# Side-chain changes in a nanobody modelled against the toxin RelE

The binder covers a largely helical surface of the addiction module toxin RelE from Bacillaceae, where nonpolar and aromatic side chains lie among polar and acidic ones. It is a nanobody with three binding loops, CDR1 to CDR3, and numbering runs sequentially along each chain instead of following an antibody scheme. Nothing here is measured in the laboratory: structures and outcomes alike are computed.

Target sequence: MNMGNEFWHEEIINFDLTIIAAQIQDFDVFYDSFTDSINKAKQKPFRPGWDLRYDLKEWFEYKFFSMKDPSLKDKPDMRFVYYYDRDYKNIYILAVGWRNAKETRSSDEQQSIFYIASERLKNYNPGCWRKIR

Starting nanobody: QVQLQESGGGLVQPGGSLRLSCIASGRVDDILFVGWFRQVPGKERTFVSGISTSTDLLYYVNSVKGRFTISRDRAKNTVYLQMNSLKPEDTAVYYCAALTFETFKYYWGQGTQVTVSS

Predicted complex (target, then binder):
Amino acid sequence: MNMGNEFWHEEIINFDLTIIAAQIQDFDVFYDSFTDSINKAKQKPFRPGWDLRYDLKEWFEYKFFSMKDPSLKDKPDMRFVYYYDRDYKNIYILAVGWRNAKETRSSDEQQSIFYIASERLKNYNPGCWRKIR
Amino acid sequence: QVQLQESGGGLVQPGGSLRLSCIASGRVDDILFVGWFRQVPGKERTFVSGISTSTDLLYYVNSVKGRFTISRDRAKNTVYLQMNSLKPEDTAVYYCAALTFETFKYYWGQGTQVTVSS
């Protein structure tokens, strides 16, 4: 299979992953789920209902679990926001985190992953993309 | 690829202090986050405190805020955990762990015992 490149916004490494590392019970389980989900997004990048709107128009969300064996009552607690370039088969991961603002969030604008993603686009710098694989 | 060695554990009375050290060697430039974790027998390791090597942001679990301070000495590739106002519930094996940029997996030290008892 000929797959394109995977890029992450640099702030995923500098902020998102360290925030998750400080809050999550098992980072390795989260990371395996994250990478598996990125691979699934590459296989089927344009899922109905996962397209985003407004400031994130043309971007998608991917819903996934941070734990290995979620109960039947659990809903996906994590999201990543991505763009898929069909022509080059590249995926761009803009942000990853909890769907809801967690413990340290107190902003009047709700510090959701979608707010974080929109702020990264607002302050866009083409040098922000880090090739991961 | 990265090796970690903890030291500074011991036996201390409630209200006492200890300073843990975590010395990193090997591919230390690959480290993006250093965390301290602790484990009570029969339980899973839990996060205590961490420091980002790129932003120097500090992280603490609520139960240690105001009592524990994480810091680092870049020249010595060492991360410290200053533990003040120690309580019996702080008794655990403390582990240093480094999250590496290339793998995004933790490398773990061997652990150091901290016992808070009268």

Each round makes changes to the template, the best design so far, and is compared with it.

## Round 1

Changing phenylalanine 33 to serine, phenylalanine 101 to leucine, lysine 105 to arginine and tyrosine 106 to arginine gives a much poorer predicted binder. The variant cannot be placed reliably. In the template, CDR1's Phe33 covers target Thr18 and Ala21, while CDR3's Phe101 meets target Ile13, Tyr106 meets target Phe27, and Lys105 forms a salt bridge with target Asp32. Removing so much aromatic surface may be the cost.

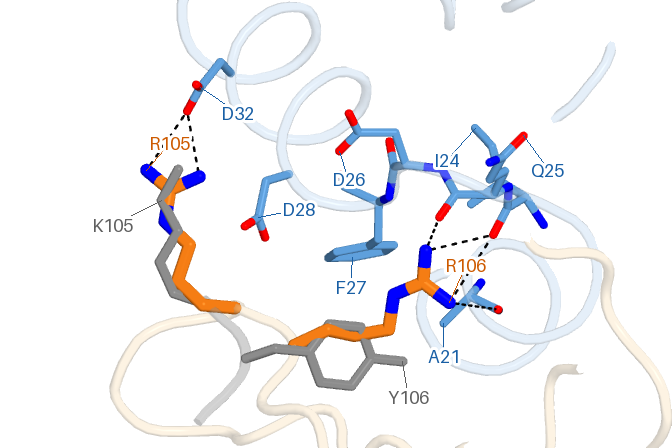
Tyrosine 106 to arginine and lysine 105 to arginine near target Phe27, Asp28 and Asp32, with old side chains gray, new ones orange and target residues blue. In every panel, a dashed line is a polar contact in that particular model; a bond that most other predictions lack is treated as absent in the text.

## Round 2

With tyrosine 59 to tryptophan and threonine 103 to phenylalanine, the nanobody is a far poorer predicted binder. CDR2's Tyr59 normally hydrogen-bonds to target Thr18 and lies against Ile19 and Ala22, whereas CDR3's Thr103 only grazes target Tyr31. Either larger replacement might fit badly, but no dependable model of the complex emerges to tell them apart.

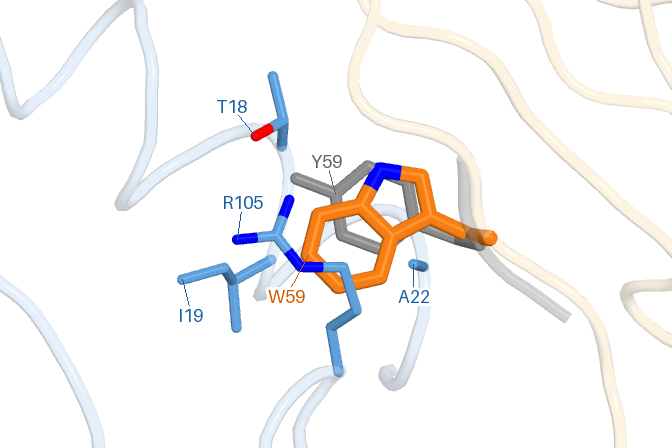
Tyrosine 59 to tryptophan beside target Thr18, Ile19 and Ala22.

## Round 3

Serine 54 to phenylalanine, leucine 57 to valine, threonine 103 to proline and lysine 105 to serine together make a poorer predicted binder. In CDR2, Phe54 trades a hydrogen bond to target Asn14 for packing against Ile13 and Asn14, and the shorter Val57 leaves target Phe15. Pro103 and Ser105 make no lasting contact, so the salt bridge is gone, and binder Phe104 loses target Ile13. These losses apparently outweigh the new packing.

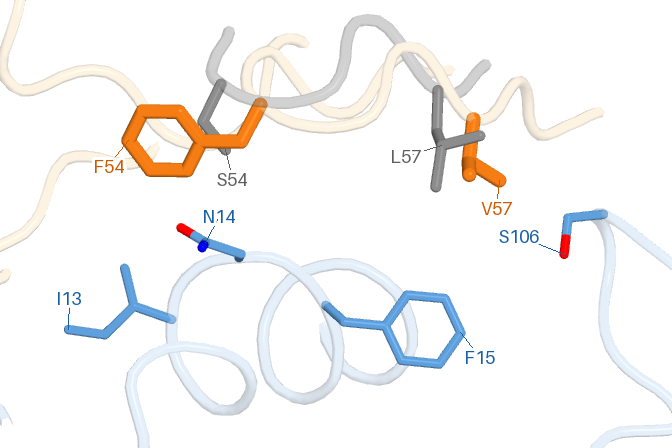
Serine 54 to phenylalanine and leucine 57 to valine near target Ile13, Asn14 and Phe15.

## Round 4

A much poorer predicted binder results from tyrosine 59 to phenylalanine and phenylalanine 104 to leucine. Phe59 keeps target Ile19 and Ala22 but, lacking the hydroxyl, loses Thr18. CDR3's Phe104 occupies a hydrophobic patch of target Trp8, Ile13, Leu17 and Tyr31, and the smaller leucine no longer reaches Ile13. Both changes are conservative, suggesting that at least one site needs a close fit.

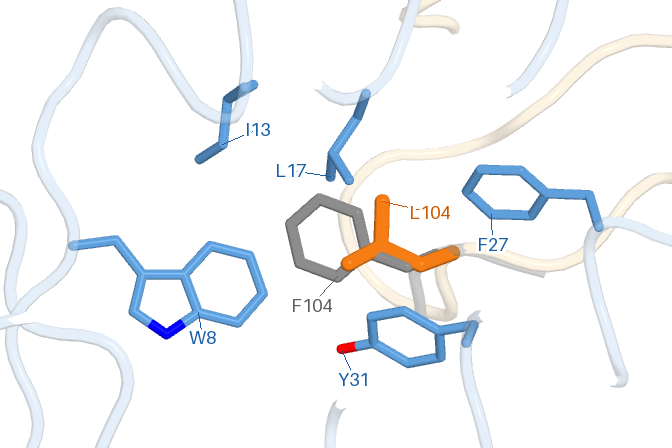
Phenylalanine 104 to leucine among target Trp8, Ile13, Leu17 and Tyr31.

## Round 5

Changing serine 52, serine 54, tyrosine 59 and phenylalanine 101 each to glutamine yields a far poorer predicted binder. Its position on the target is uncertain. Glutamine may crowd the space that the CDR2 serines occupy beside target Asn14 and Thr18, and it is a polar substitute for the rings against target Ile19 and Ile13.

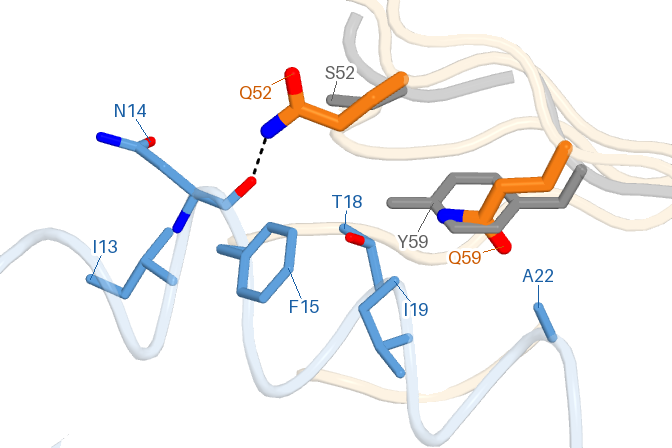
Tyrosine 59 to glutamine and serine 52 to glutamine near target Asn14, Thr18 and Ile19.

## Round 6

Leucine 32 to isoleucine and serine 52 to alanine produce a better predicted binder. Glancing contacts become firmer: Ile32 in CDR1 settles against target Ile13, and Ala52 in CDR2 against target Thr18, although binder Thr55 loses target Phe15. Isoleucine's branching and alanine's nonpolar methyl plausibly suit these neighbours, but their contributions cannot be separated. This variant becomes the template.

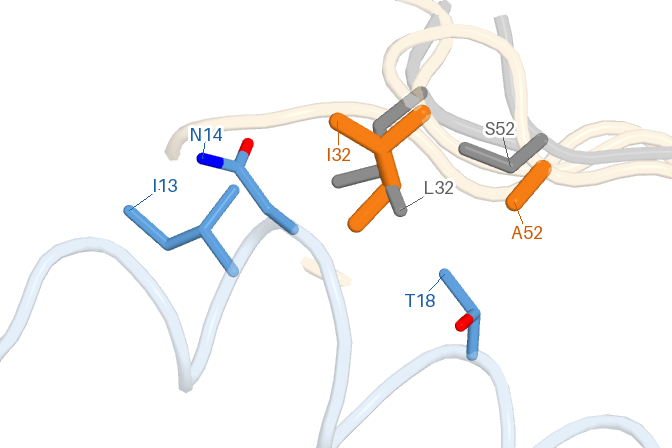
Leucine 32 to isoleucine and serine 52 to alanine beside target Ile13, Asn14 and Thr18.

## Round 7

Combining serine 54 to aspartate, threonine 55 to phenylalanine, leucine 57 to glutamine and leucine 99 to phenylalanine makes a much poorer predicted binder. The nanobody docks differently. Asp54 leaves target Asn14 for a salt bridge with Arg130, Phe55 and Gln57 find no stable partner, and CDR3's residue 99 moves from target Phe27 to Thr18 and Ala21. The new charge pair seems not to repay the lost hydrophobic contacts with target Phe15 and Phe27.

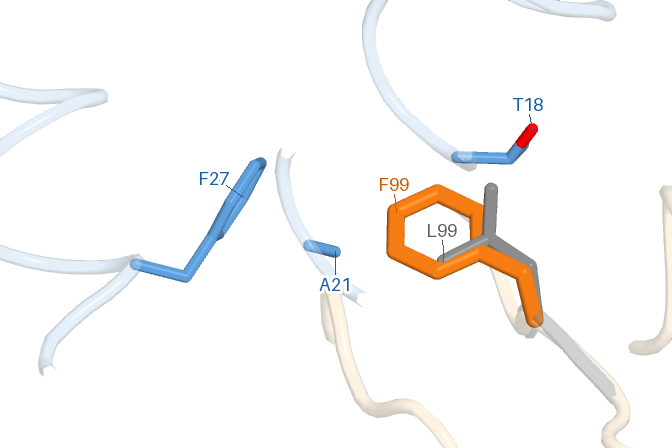
Leucine 99 to phenylalanine with target Thr18, Ala21 and Phe27, the old binder laid onto the new pose.

## Round 8

The variant with tyrosine 59 to arginine, phenylalanine 104 to leucine, lysine 105 to serine and tyrosine 106 to leucine is a far poorer predicted binder. In an altered pose, Arg59 lies against target Phe15 and near Arg120, whose like charge may repel it. Leu104 and Ser105 disengage, giving up the hydrophobic patch and the salt bridge, while Leu106 sits on target Ala21 and Ala22 instead of Phe27.

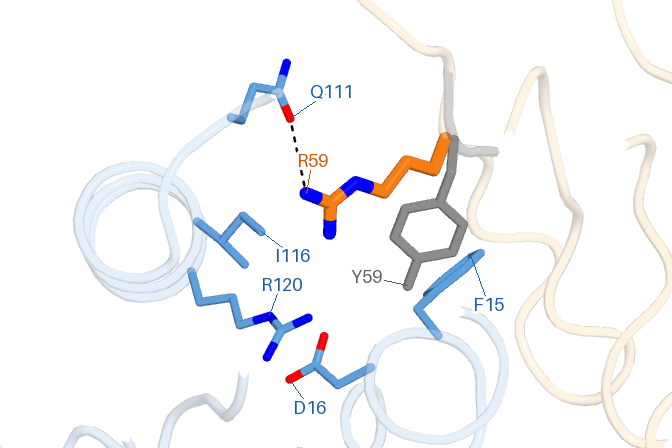
Tyrosine 59 to arginine near target Phe15 and Arg120, the old binder laid onto the new pose.

## Round 9

Phenylalanine 33 to methionine and leucine 99 to phenylalanine give a much poorer predicted binder. No trustworthy pose is found. In the template, Phe33 spans target Thr18, Ala21 and Ala22, and Leu99 meets target Phe27. Both replacements are hydrophobic, so shape probably matters here as well as nonpolar character.

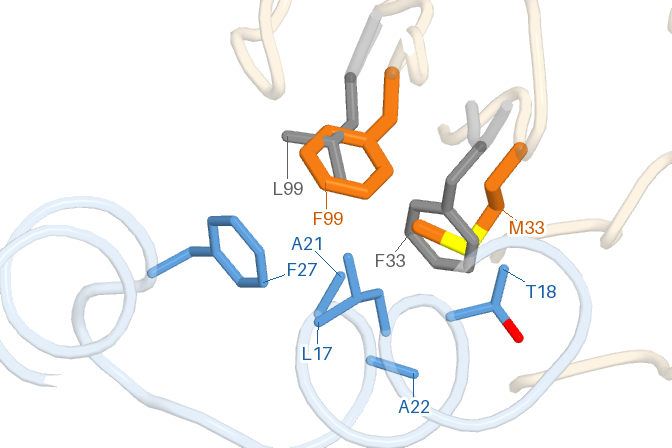
Phenylalanine 33 to methionine and leucine 99 to phenylalanine near target Thr18, Ala21, Ala22 and Phe27.

## Round 10

The combination of serine 54 to alanine, threonine 100 to isoleucine, phenylalanine 101 to tyrosine and tyrosine 106 to methionine is a better predicted binder. Met106 retains target Phe27 and adds a backbone hydrogen bond to Asp28. Tyr101 keeps target Ile13, Ala54 only brushes target Asn14, and CDR3's residue 100 remains out of contact. Elsewhere, binder Glu44, Thr55 and Lys105 gain packing against target Gln25, Phe15 and Asp28, respectively, suggesting a snugger fit overall. All these changes enter the template.

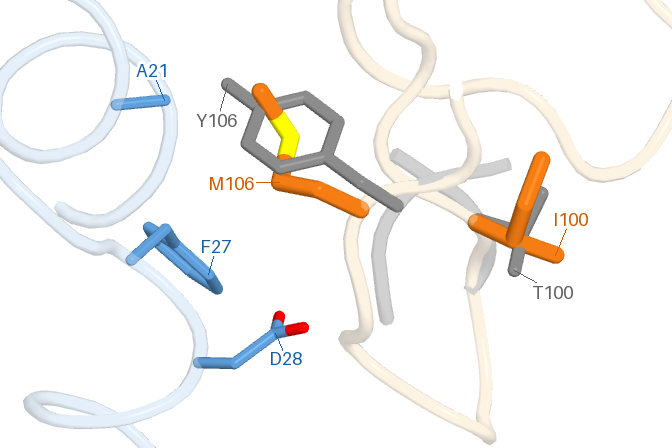
Tyrosine 106 to methionine and threonine 100 to isoleucine, with target Ala21, Phe27 and Asp28.

## Round 11

After valine 28 to threonine and leucine 57 to isoleucine, the nanobody is a comparable predicted binder. CDR1's residue 28 has no consistent target contact in either form, and Ile57 meets target Phe15 as leucine does. That aromatic ring appears to accept either nonpolar isomer. The template is retained.

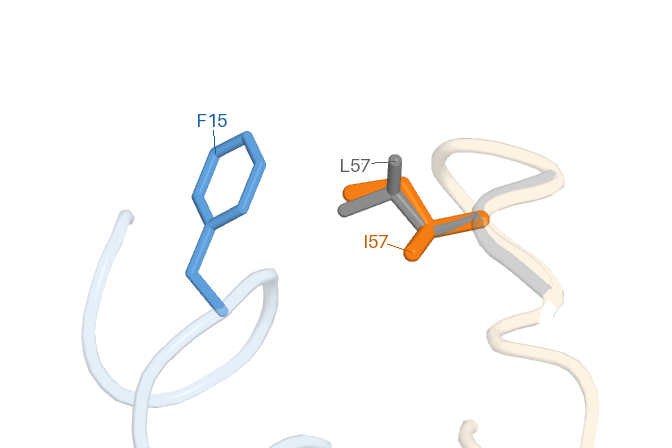
Leucine 57 to isoleucine beside target Phe15.

## Round 12

Phenylalanine 33 to histidine, tyrosine 59 to asparagine, leucine 99 to lysine and lysine 105 to serine make a far poorer predicted binder. The complex is too uncertain to assign new contacts. Polar or charged groups replace the binder's packing against target Thr18, Ile19, Ala21, Ala22 and Phe27, and serine cannot form the salt bridge to target Asp32. Any of these could contribute.

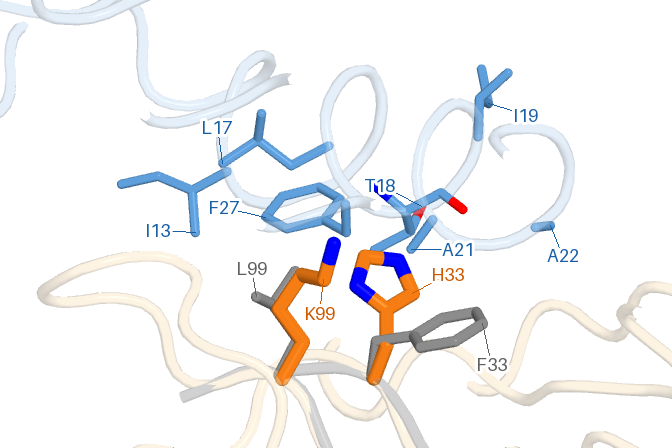
Phenylalanine 33 to histidine and leucine 99 to lysine near target Thr18, Ala21 and Phe27, the variant laid onto the earlier design's pose.

## Round 13

Isoleucine 32 to tyrosine with alanine 54 to leucine gives a poorer predicted binder. Tyr32 extends beyond target Ile13 to Leu17 and Thr18, Leu54 skims target Ile13 and Asn14, and binder Thr55 gains target Asn14. Binder Phe33, however, loses target Ala22. The added bulk may disturb the fit, though the contacts alone do not clearly explain the decline.

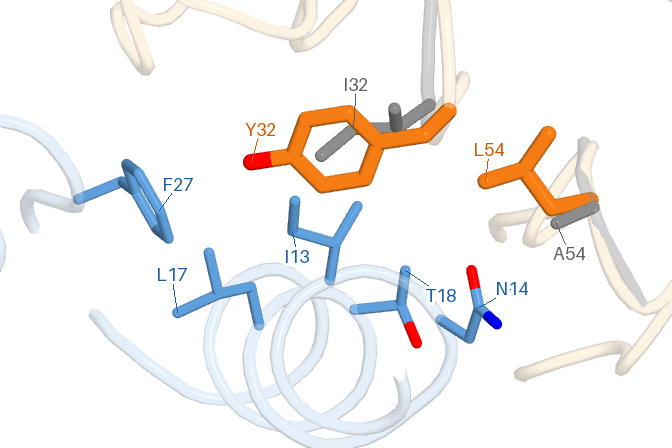
Isoleucine 32 to tyrosine and alanine 54 to leucine near target Ile13, Asn14, Leu17 and Thr18.

## Round 14

A similar predicted binder follows from threonine 103 to valine and methionine 106 to tyrosine. Val103 stays marginal to target Tyr31, and Tyr106 keeps both target Phe27 and the backbone hydrogen bond to Asp28. Binder Lys105 gains target Tyr31, while binder Glu44 loses its packing against target Gln25. Methionine itself therefore seems unlikely to explain the gain in round 10. The template stands.

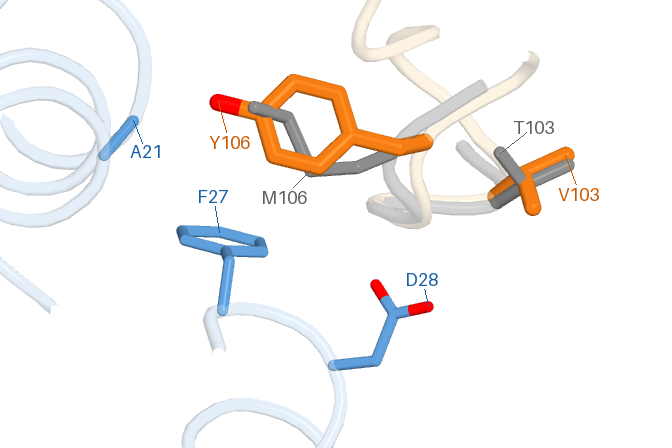
Methionine 106 to tyrosine and threonine 103 to valine, with target Ala21, Phe27 and Asp28.

## Round 15

Threonine 55 to asparagine and phenylalanine 104 to arginine yield a much poorer predicted binder. Asn55 loses target Phe15. Arg104 keeps target Tyr31 and reaches Ile132 but abandons Trp8, Ile13 and Leu17, a nonpolar setting likely to disfavor its charge. Binder Lys105 also loses target Asp28 and Asp32, and the backbone hydrogen bond from binder Arg45 to target Gln25 disappears.

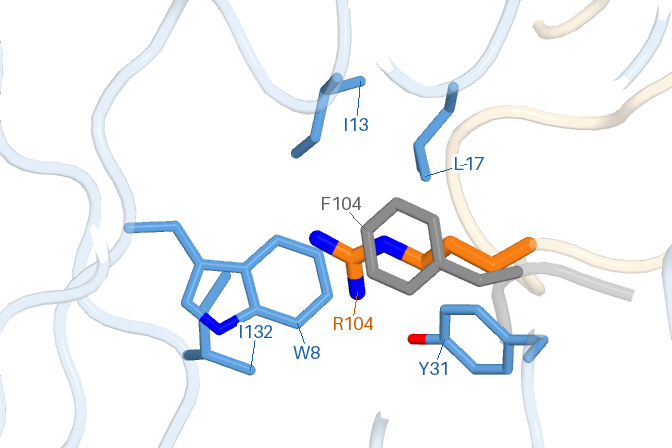
Phenylalanine 104 to arginine with target Trp8, Ile13, Leu17, Tyr31 and Ile132.

## Round 16

With phenylalanine 104 to threonine and methionine 106 to leucine, the design is a far poorer predicted binder. No reliable docking is obtained. Threonine is probably too small and polar for the patch around target Trp8 and Leu17, although Leu106 may also fit poorly beside target Phe27.

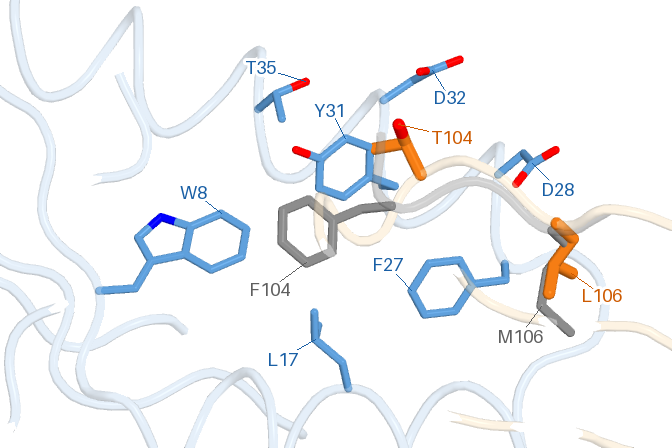
Phenylalanine 104 to threonine and methionine 106 to leucine near target Trp8, Leu17, Phe27 and Tyr31, the variant laid onto the earlier design's pose.

## Round 17

Isoleucine 32 to tyrosine, phenylalanine 33 to arginine, alanine 52 to leucine and tyrosine 59 to serine produce a much poorer predicted binder. The binding geometry is unresolved. These changes add bulk beside target Ile13 and Thr18, put a charge where a ring covers target Ala21 and Ala22, and remove the ring against target Ile19. Together they probably spoil the fit along this helical stretch.

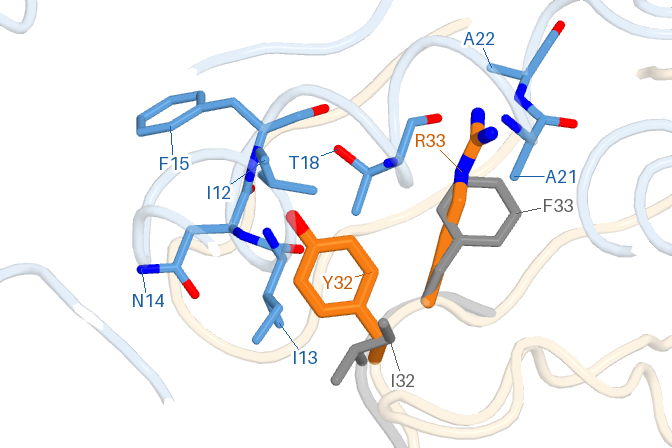
Phenylalanine 33 to arginine and isoleucine 32 to tyrosine near target Ile13, Thr18, Ala21 and Ala22, the variant laid onto the earlier design's pose.

## Round 18

A far poorer predicted binder comes from isoleucine 32 to asparagine and phenylalanine 104 to leucine. The nanobody shifts: polar Asn32 only grazes target Ile13 and Asn14, and Leu104 meets target Phe27 and Tyr31 but loses Trp8, Ile13 and Leu17. Binder Glu44 and Arg45 lose contacts with target Gln25, as does binder Thr55 with target Phe15. Weaker nonpolar anchoring around target Ile13 may permit the slip.

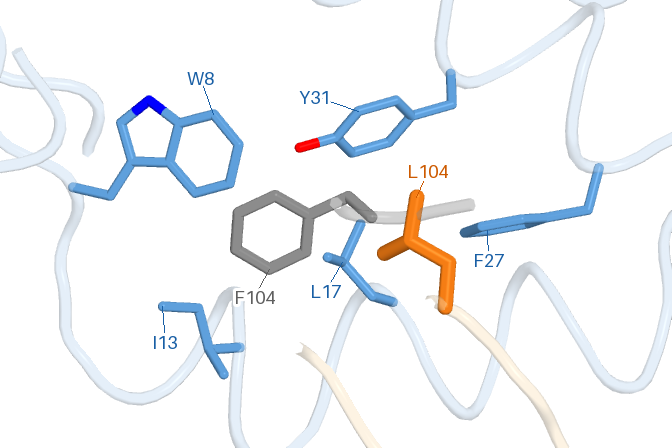
Phenylalanine 104 to leucine among target Trp8, Ile13, Leu17, Phe27 and Tyr31.

## The final design

The best design is the template from round 10, a far better predicted binder than the start, with a confidently modelled interface. It carries Ile32 and Ala52 from round 6, plus Ala54, Ile100, Tyr101 and Met106.

Final nanobody: QVQLQESGGGLVQPGGSLRLSCIASGRVDDIIFVGWFRQVPGKERTFVSGIATATDLLYYVNSVKGRFTISRDRAKNTVYLQMNSLKPEDTAVYYCAALIYETFKMYWGQGTQVTVSS

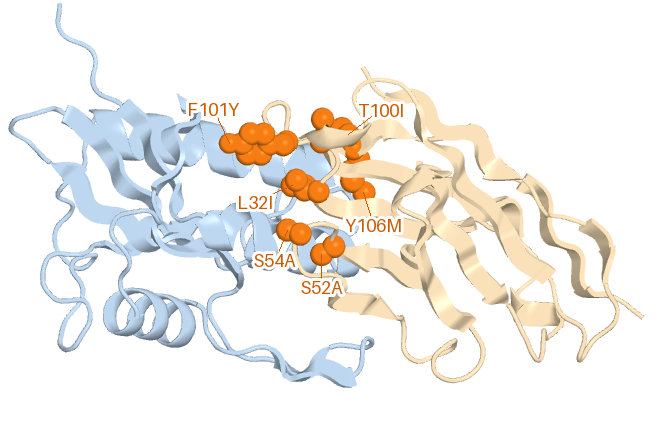
The whole final complex, with the target pale blue, the binder pale orange and side chains that differ from the start as orange spheres.

## What the predictions favor on this target

The predictions favor closely fitted hydrophobic coverage, although every round combines changes, so single-position preferences are inferences. Binder Phe104 fills the patch of target Trp8, Ile13, Leu17 and Tyr31, while binder Phe33 and Tyr59 cover target Thr18, Ile19, Ala21 and Ala22, with Tyr59 also hydrogen-bonding to Thr18. Every variant replacing one of these rings is a much poorer predicted binder.

Around them, the favored binder residues are isoleucine at 32 and an aromatic at 101 against target Ile13, small side chains at 52 and 54, leucine or isoleucine at 57 against target Phe15, and Leu99 with methionine or tyrosine at 106 against target Phe27. Binder Lys105 pairs with target Asp32, and the framework adds hydrogen bonds from Glu44 and Arg45 to target Gln25 and from Lys65 to target Ser107.

The models argue against adding bulk at binder positions 32, 52 and 54, placing polar or charged groups on the nonpolar patches, or giving up the salt bridge to target Asp32.